Scientist: The surface this minibinder covers is a patch of short helices and loops on the target, a thiol:disulfide interchange protein DsbD N-terminal domain-containing protein from Paracoccaceae.

The target sequence is: MNTTKLPKTLASALALSTLTFAPQLAQSQSYDTIAVEADILPGWRVVDGNHMAALRFRLKDGWKTYWRSPGDGGIPPRFDWKGSRNAGNIEAMWPTPTVFDQGGMRSLGYKDEVIVPILVTPKRADKDVVLKGRLEIGVCEEICVPETLNVTARLPAEGQKIDPSISVALADQPYSAEEAGVQKVSCSIEPTSDGMAISAEIKMPSTGGREYSVIETDNPLLWVAEATSTRKGNTLRLRSEVMHVEEQSFLLNRSSLRFTVIGGNYAVDIQGCSG

The 94-residue starting binder is: NEDQDEFIRILREKKEEGADDDEMKKLIRVAFREYLVILLVELGKSKDDEEYDKAYDEAIENAYEFIELLEDLAIDFGLDVNDFDFIGTLNYEF

Colleague: Every structure and binding effect here is computed, not measured. Each mutant of the binder is compared with the parent, the best design so far.

Scientist: Would Y52L hurt how this binder sticks?

Colleague: Yes, it's predicted to hurt badly. On helix 3, Y52 rests against target K161 and P164 and hydrogen-bonds to the backbone of I162. With leucine, no reliable binding arrangement emerges, perhaps because it lacks the ring's broad face.

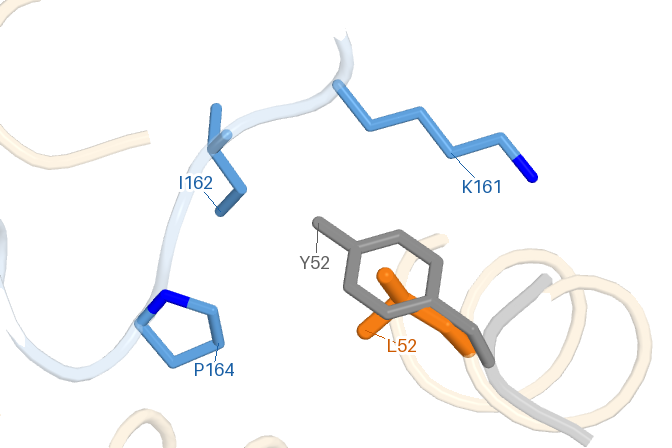
Y52L beside target K161, I162 and P164, with the old side chain gray, the new one orange and target residues blue. In every panel, a dashed line is a polar contact in that particular model; the description keeps to bonds found in a majority of the models.

Scientist: Does K26R make it stick better?

Colleague: No, predicted binding worsens. On helix 2, arginine keeps lysine's contact with target Y266 and adds a hydrogen bond to it, but binder L40 loses target P164. Accommodating the larger side chain may disturb packing further along.

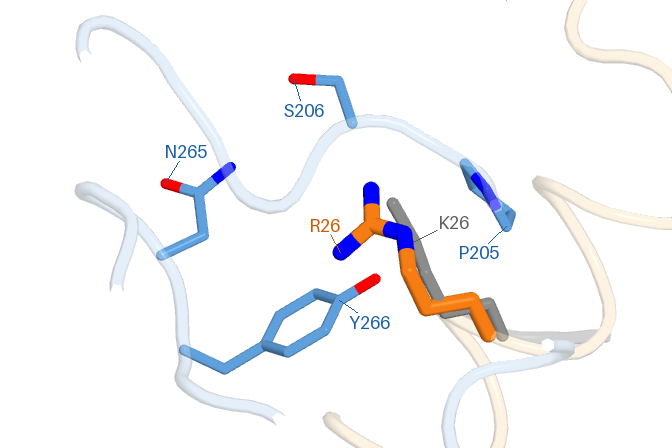
K26R with target P205, S206, N265 and Y266.

Scientist: What's the effect of L43F?

Colleague: Negative, strongly so in the prediction. L43, on helix 2, sits against target P164, whereas the mutant cannot be placed with confidence. A rigid ring may be too bulky there.

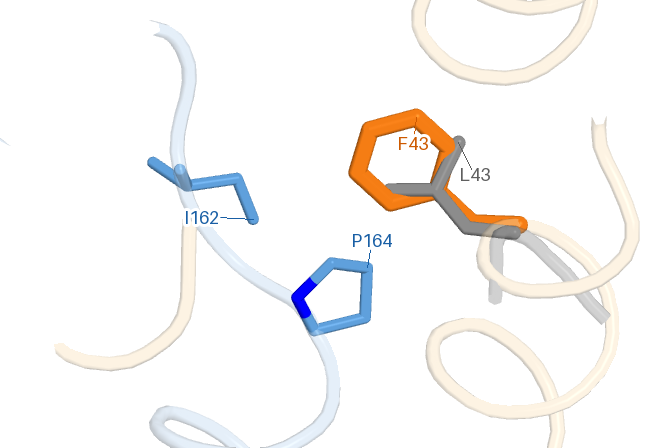
L43F laid onto the parent's pose, near target I162 and P164.

Scientist: Would Y92W hurt?

Colleague: Yes, it's expected to. Y92, on helix 4, touches target M93 and L170 and hydrogen-bonds to Q173. Tryptophan keeps that packing and reaches target M52, but drops the bond. Its larger ring may simply fit less well.

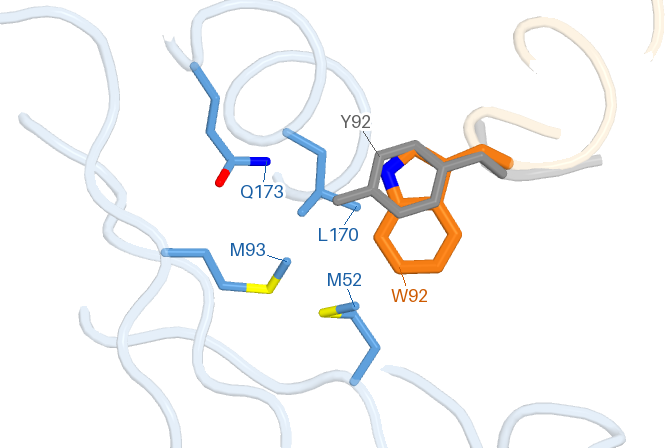
Y92W with target M52, M93, L170 and Q173.

Scientist: Does R33F improve binding?

Colleague: No, modelled binding is far worse. R33, on helix 2, lies against target Y175 and forms a salt bridge with E179. Phenylalanine yields no dependable pose, suggesting that a ring cannot replace arginine's polar interactions.

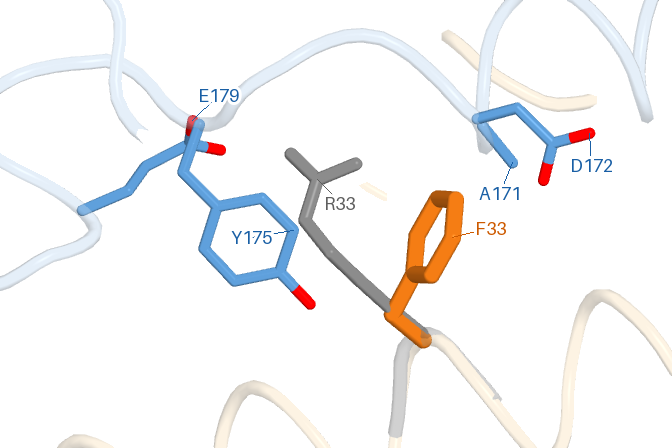
R33F laid onto the parent's pose, near target A171, Y175 and E179.

Scientist: And D49E?

Colleague: Neutral, by prediction. The pose shifts, but this helix 3 residue keeps its salt bridge to target K161 and now also packs against it. Either acid seems to serve.

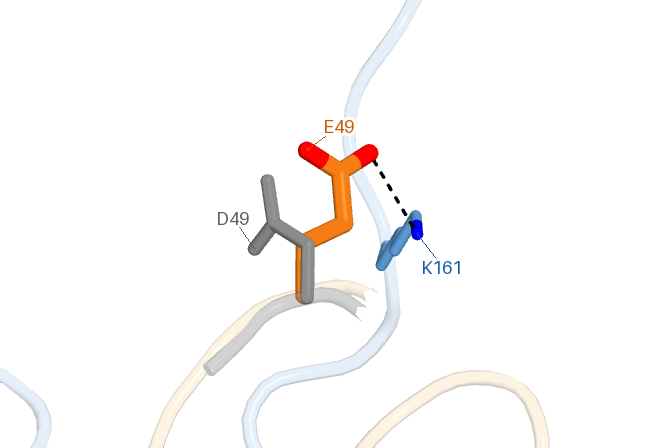
D49E near target K161, with the parent laid onto the new pose.

Scientist: Would D22N hurt binding?

Colleague: No, it's predicted to help, actually. On helix 2, aspartate only grazes target Q183. Asparagine contacts both Q183 and G181 and hydrogen-bonds to the latter's backbone, plausibly because its amide can donate a hydrogen. The binder shifts, bringing its K26 against target A180 and its R33 against target A171. This mutant becomes the parent.

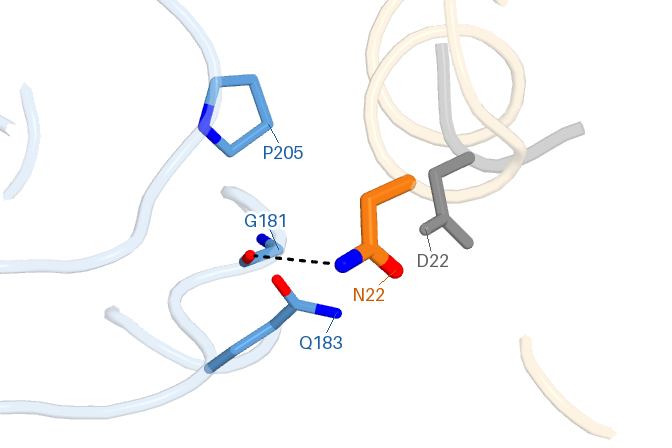
D22N with target G181, Q183 and P205.

Scientist: Do R33I and E93K together make it stick better?

Colleague: No, predicted binding falls sharply. I33 still touches target Y175, but loses arginine's bridge to E179 and bonds to the backbones of A171 and Q173. On helix 4, K93 loses glutamate's hydrogen bond to target A171, and binder V30 leaves target Y266. Losing arginine is a plausible cause, though the mutations aren't separated.

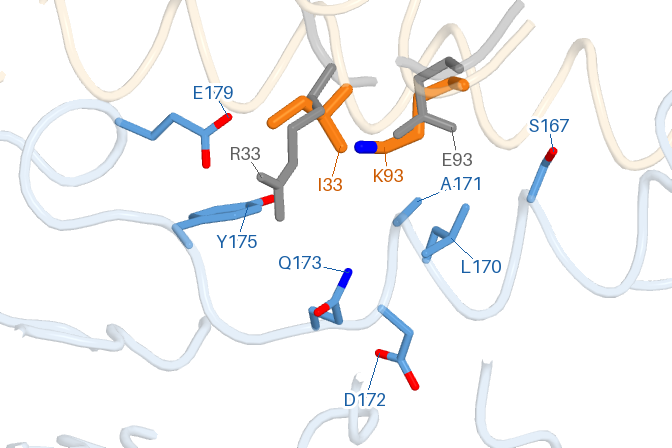
R33I and E93K with target S167, A171, Q173, Y175 and E179.

Scientist: What's the effect of V41K with E93L?

Colleague: Positive, with a large predicted gain. On helix 2, K41 packs against target V168, which valine only brushes. L93 keeps the main-chain bond to target S167 and the packing against A171, trading a hydrogen bond to A171 for contact with L170. The pose shifts too. Better nonpolar coverage may explain the gain, but neither mutation can claim it alone. Both carry forward.

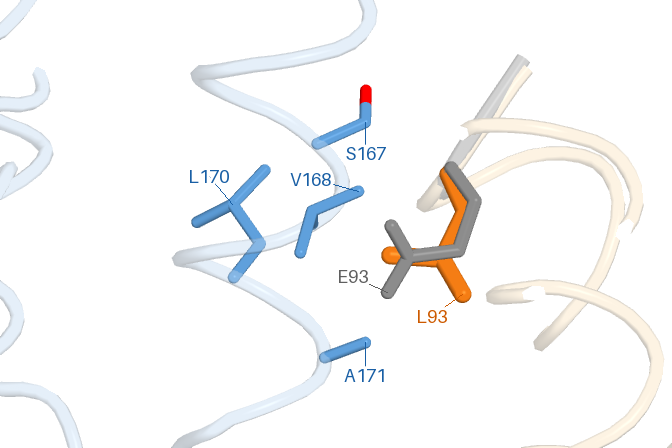
E93L with target S167, V168, L170 and A171.

Scientist: Would V37F with D49K hurt?

Colleague: Yes, the prediction is far worse. F37, on helix 2, touches target V168 as valine does, while K49 loses the bridge to target K161. The binder shifts, its R33 losing packing against target A171 and its L40 against target P164. Crowding, charge repulsion or both could be responsible.

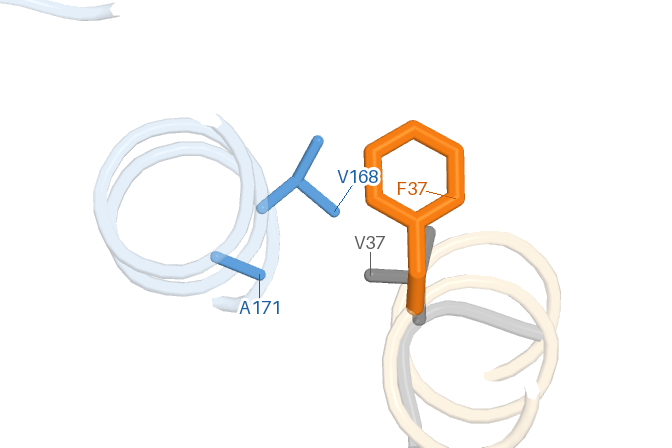
V37F with target V168 and A171.

Scientist: Does D3W make it stick better?

Colleague: No, predicted binding stays roughly where it is. Neither residue at this helix 1 position makes lasting contact with the target.

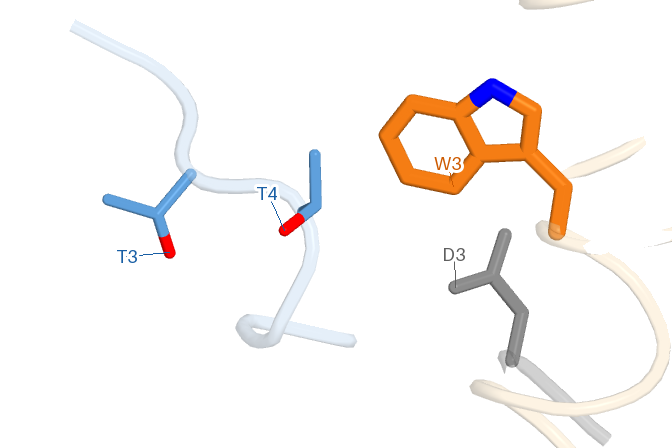
D3W with target T3 and T4, the parent laid onto the new pose.

Scientist: K26V?

Colleague: Positive, as modelled. Valine keeps lysine's contacts with target A180 and Y266, while the pose shifts and binder E23 meets target P205. A compact side chain may let helix 2 settle better. This is the new parent.

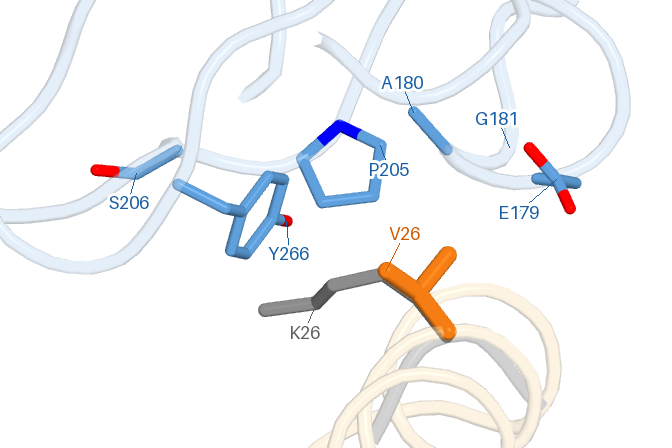
K26V with target A180, P205 and Y266.

Scientist: Would D53E hurt?

Colleague: No, no real effect is expected. On helix 3, aspartate's salt bridge to target K161 gives way to a glancing contact, so that bridge seems dispensable.

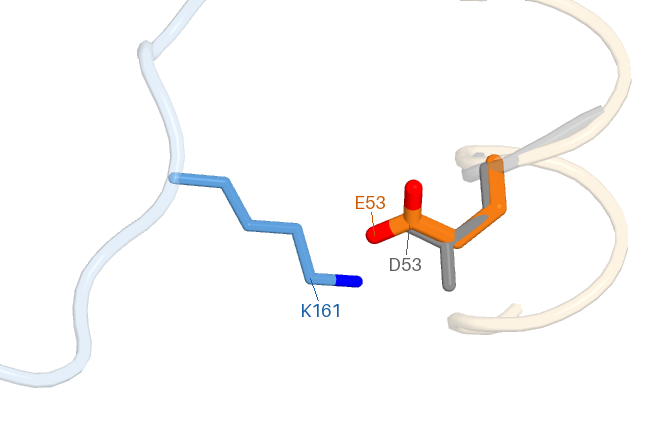
D53E with target K161.

Scientist: Does L43M improve binding?

Colleague: No, computed binding is about the same. Flexible methionine keeps target P164 and adds I162, while binder D49 loses its bridge to target K161. These changes may offset each other.

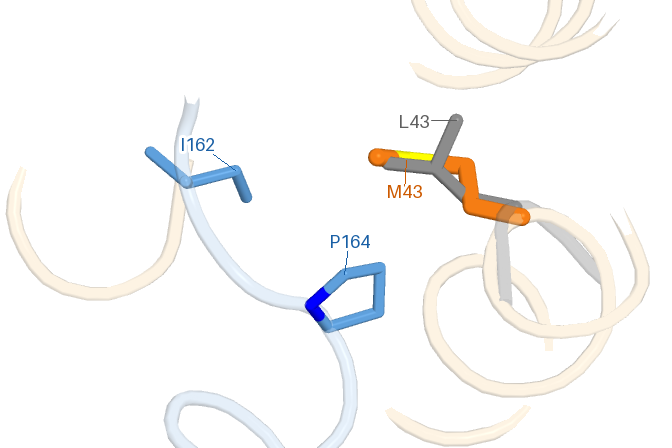
L43M with target I162 and P164.

Scientist: What's the effect of R29K with Y52F?

Colleague: Neutral, in the prediction. K29, on helix 2, still touches target E179 but loses arginine's bond to its backbone. F52 stays against target K161 and P164 without the bond to I162. Set beside Y52L, this suggests the ring matters more than the hydroxyl.

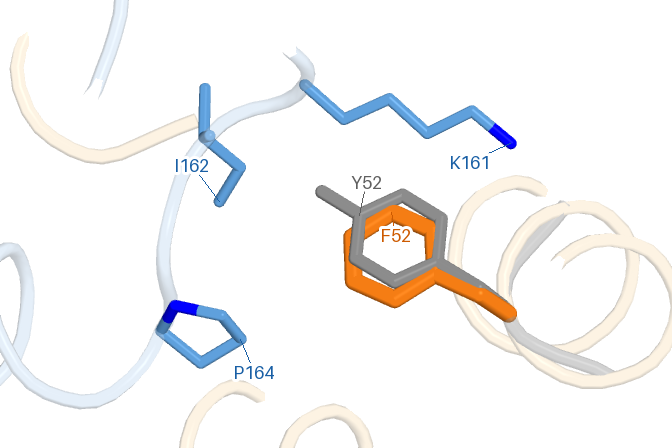
Y52F with target K161, I162 and P164.

Scientist: Would L93Y hurt?

Colleague: No, little change is predicted. Tyrosine preserves leucine's contacts with target S167, L170 and A171. Binder Y92 loses its hydrogen bond to target Q173, apparently at little cost.

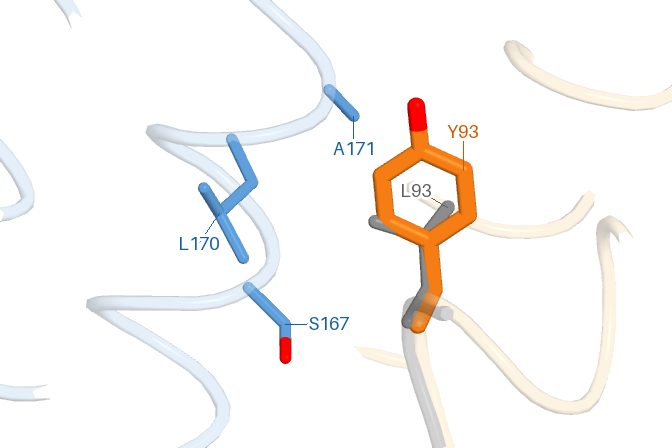
L93Y with target S167, L170 and A171.

Scientist: Does E23L make it stick better?

Colleague: No, modelled binding hardly moves. Either side chain on helix 2 rests against target P205, so the charge seems unimportant. Binder N22 loses contact with target Q183 without evident penalty.

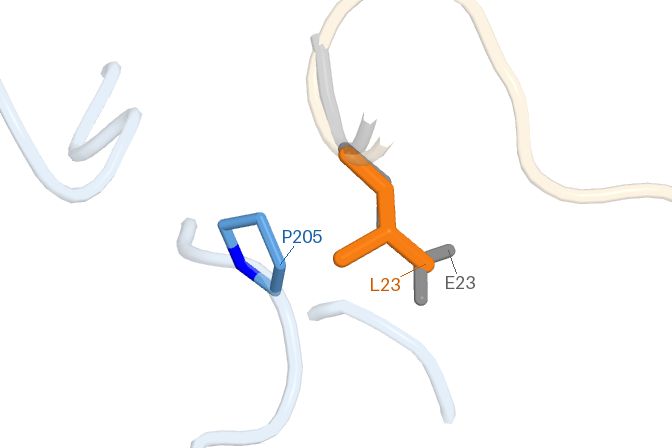
E23L with target P205.

Scientist: Which design comes out best?

Colleague: The one carrying D22N, K26V, V41K and E93L. It is predicted to bind far better than the start, with a confidently modelled interface.

Its sequence is: NEDQDEFIRILREKKEEGADDNEMKVLIRVAFREYLVILLKELGKSKDDEEYDKAYDEAIENAYEFIELLEDLAIDFGLDVNDFDFIGTLNYLF

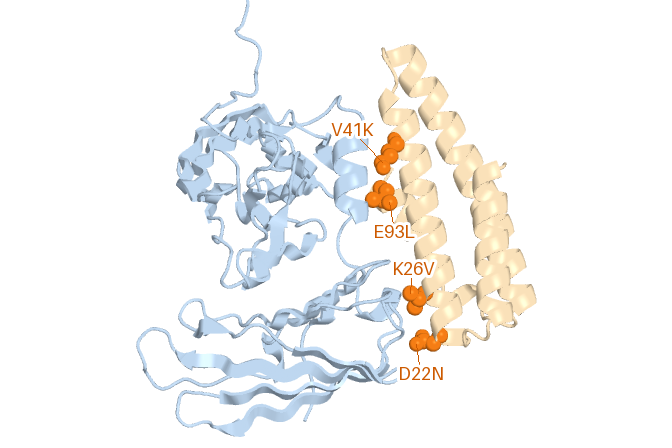
The final complex, with the target pale blue, the binder pale orange and side chains that differ from the start as orange spheres.

Scientist: So what does this target want from a binder?

Colleague: The predictions favor an interface carried mainly by helix 2. Binder position 33 suits arginine, which joins packing against target Y175 to backbone hydrogen bonds and a bridge to E179. Binder position 22 favors an amide for the backbone of target G181, and position 26 a compact nonpolar residue against target A180 and Y266.

Around target P164, they favor an aromatic ring at binder position 52 and leucine or methionine at 43. Binder K41 and L93, favored as a pair, cover target V168, L170 and A171, with tyrosine also tolerated at 93. Binder acids at 49 and 53 face target K161, though either bridge alone appears expendable.

The binder changes to avoid, by prediction, are phenylalanine at 33 or 43, leucine at 52, arginine at 26, tryptophan at 92, and the pairs R33I with E93K and V37F with D49K. A larger side chain that adds a contact does not necessarily improve predicted binding.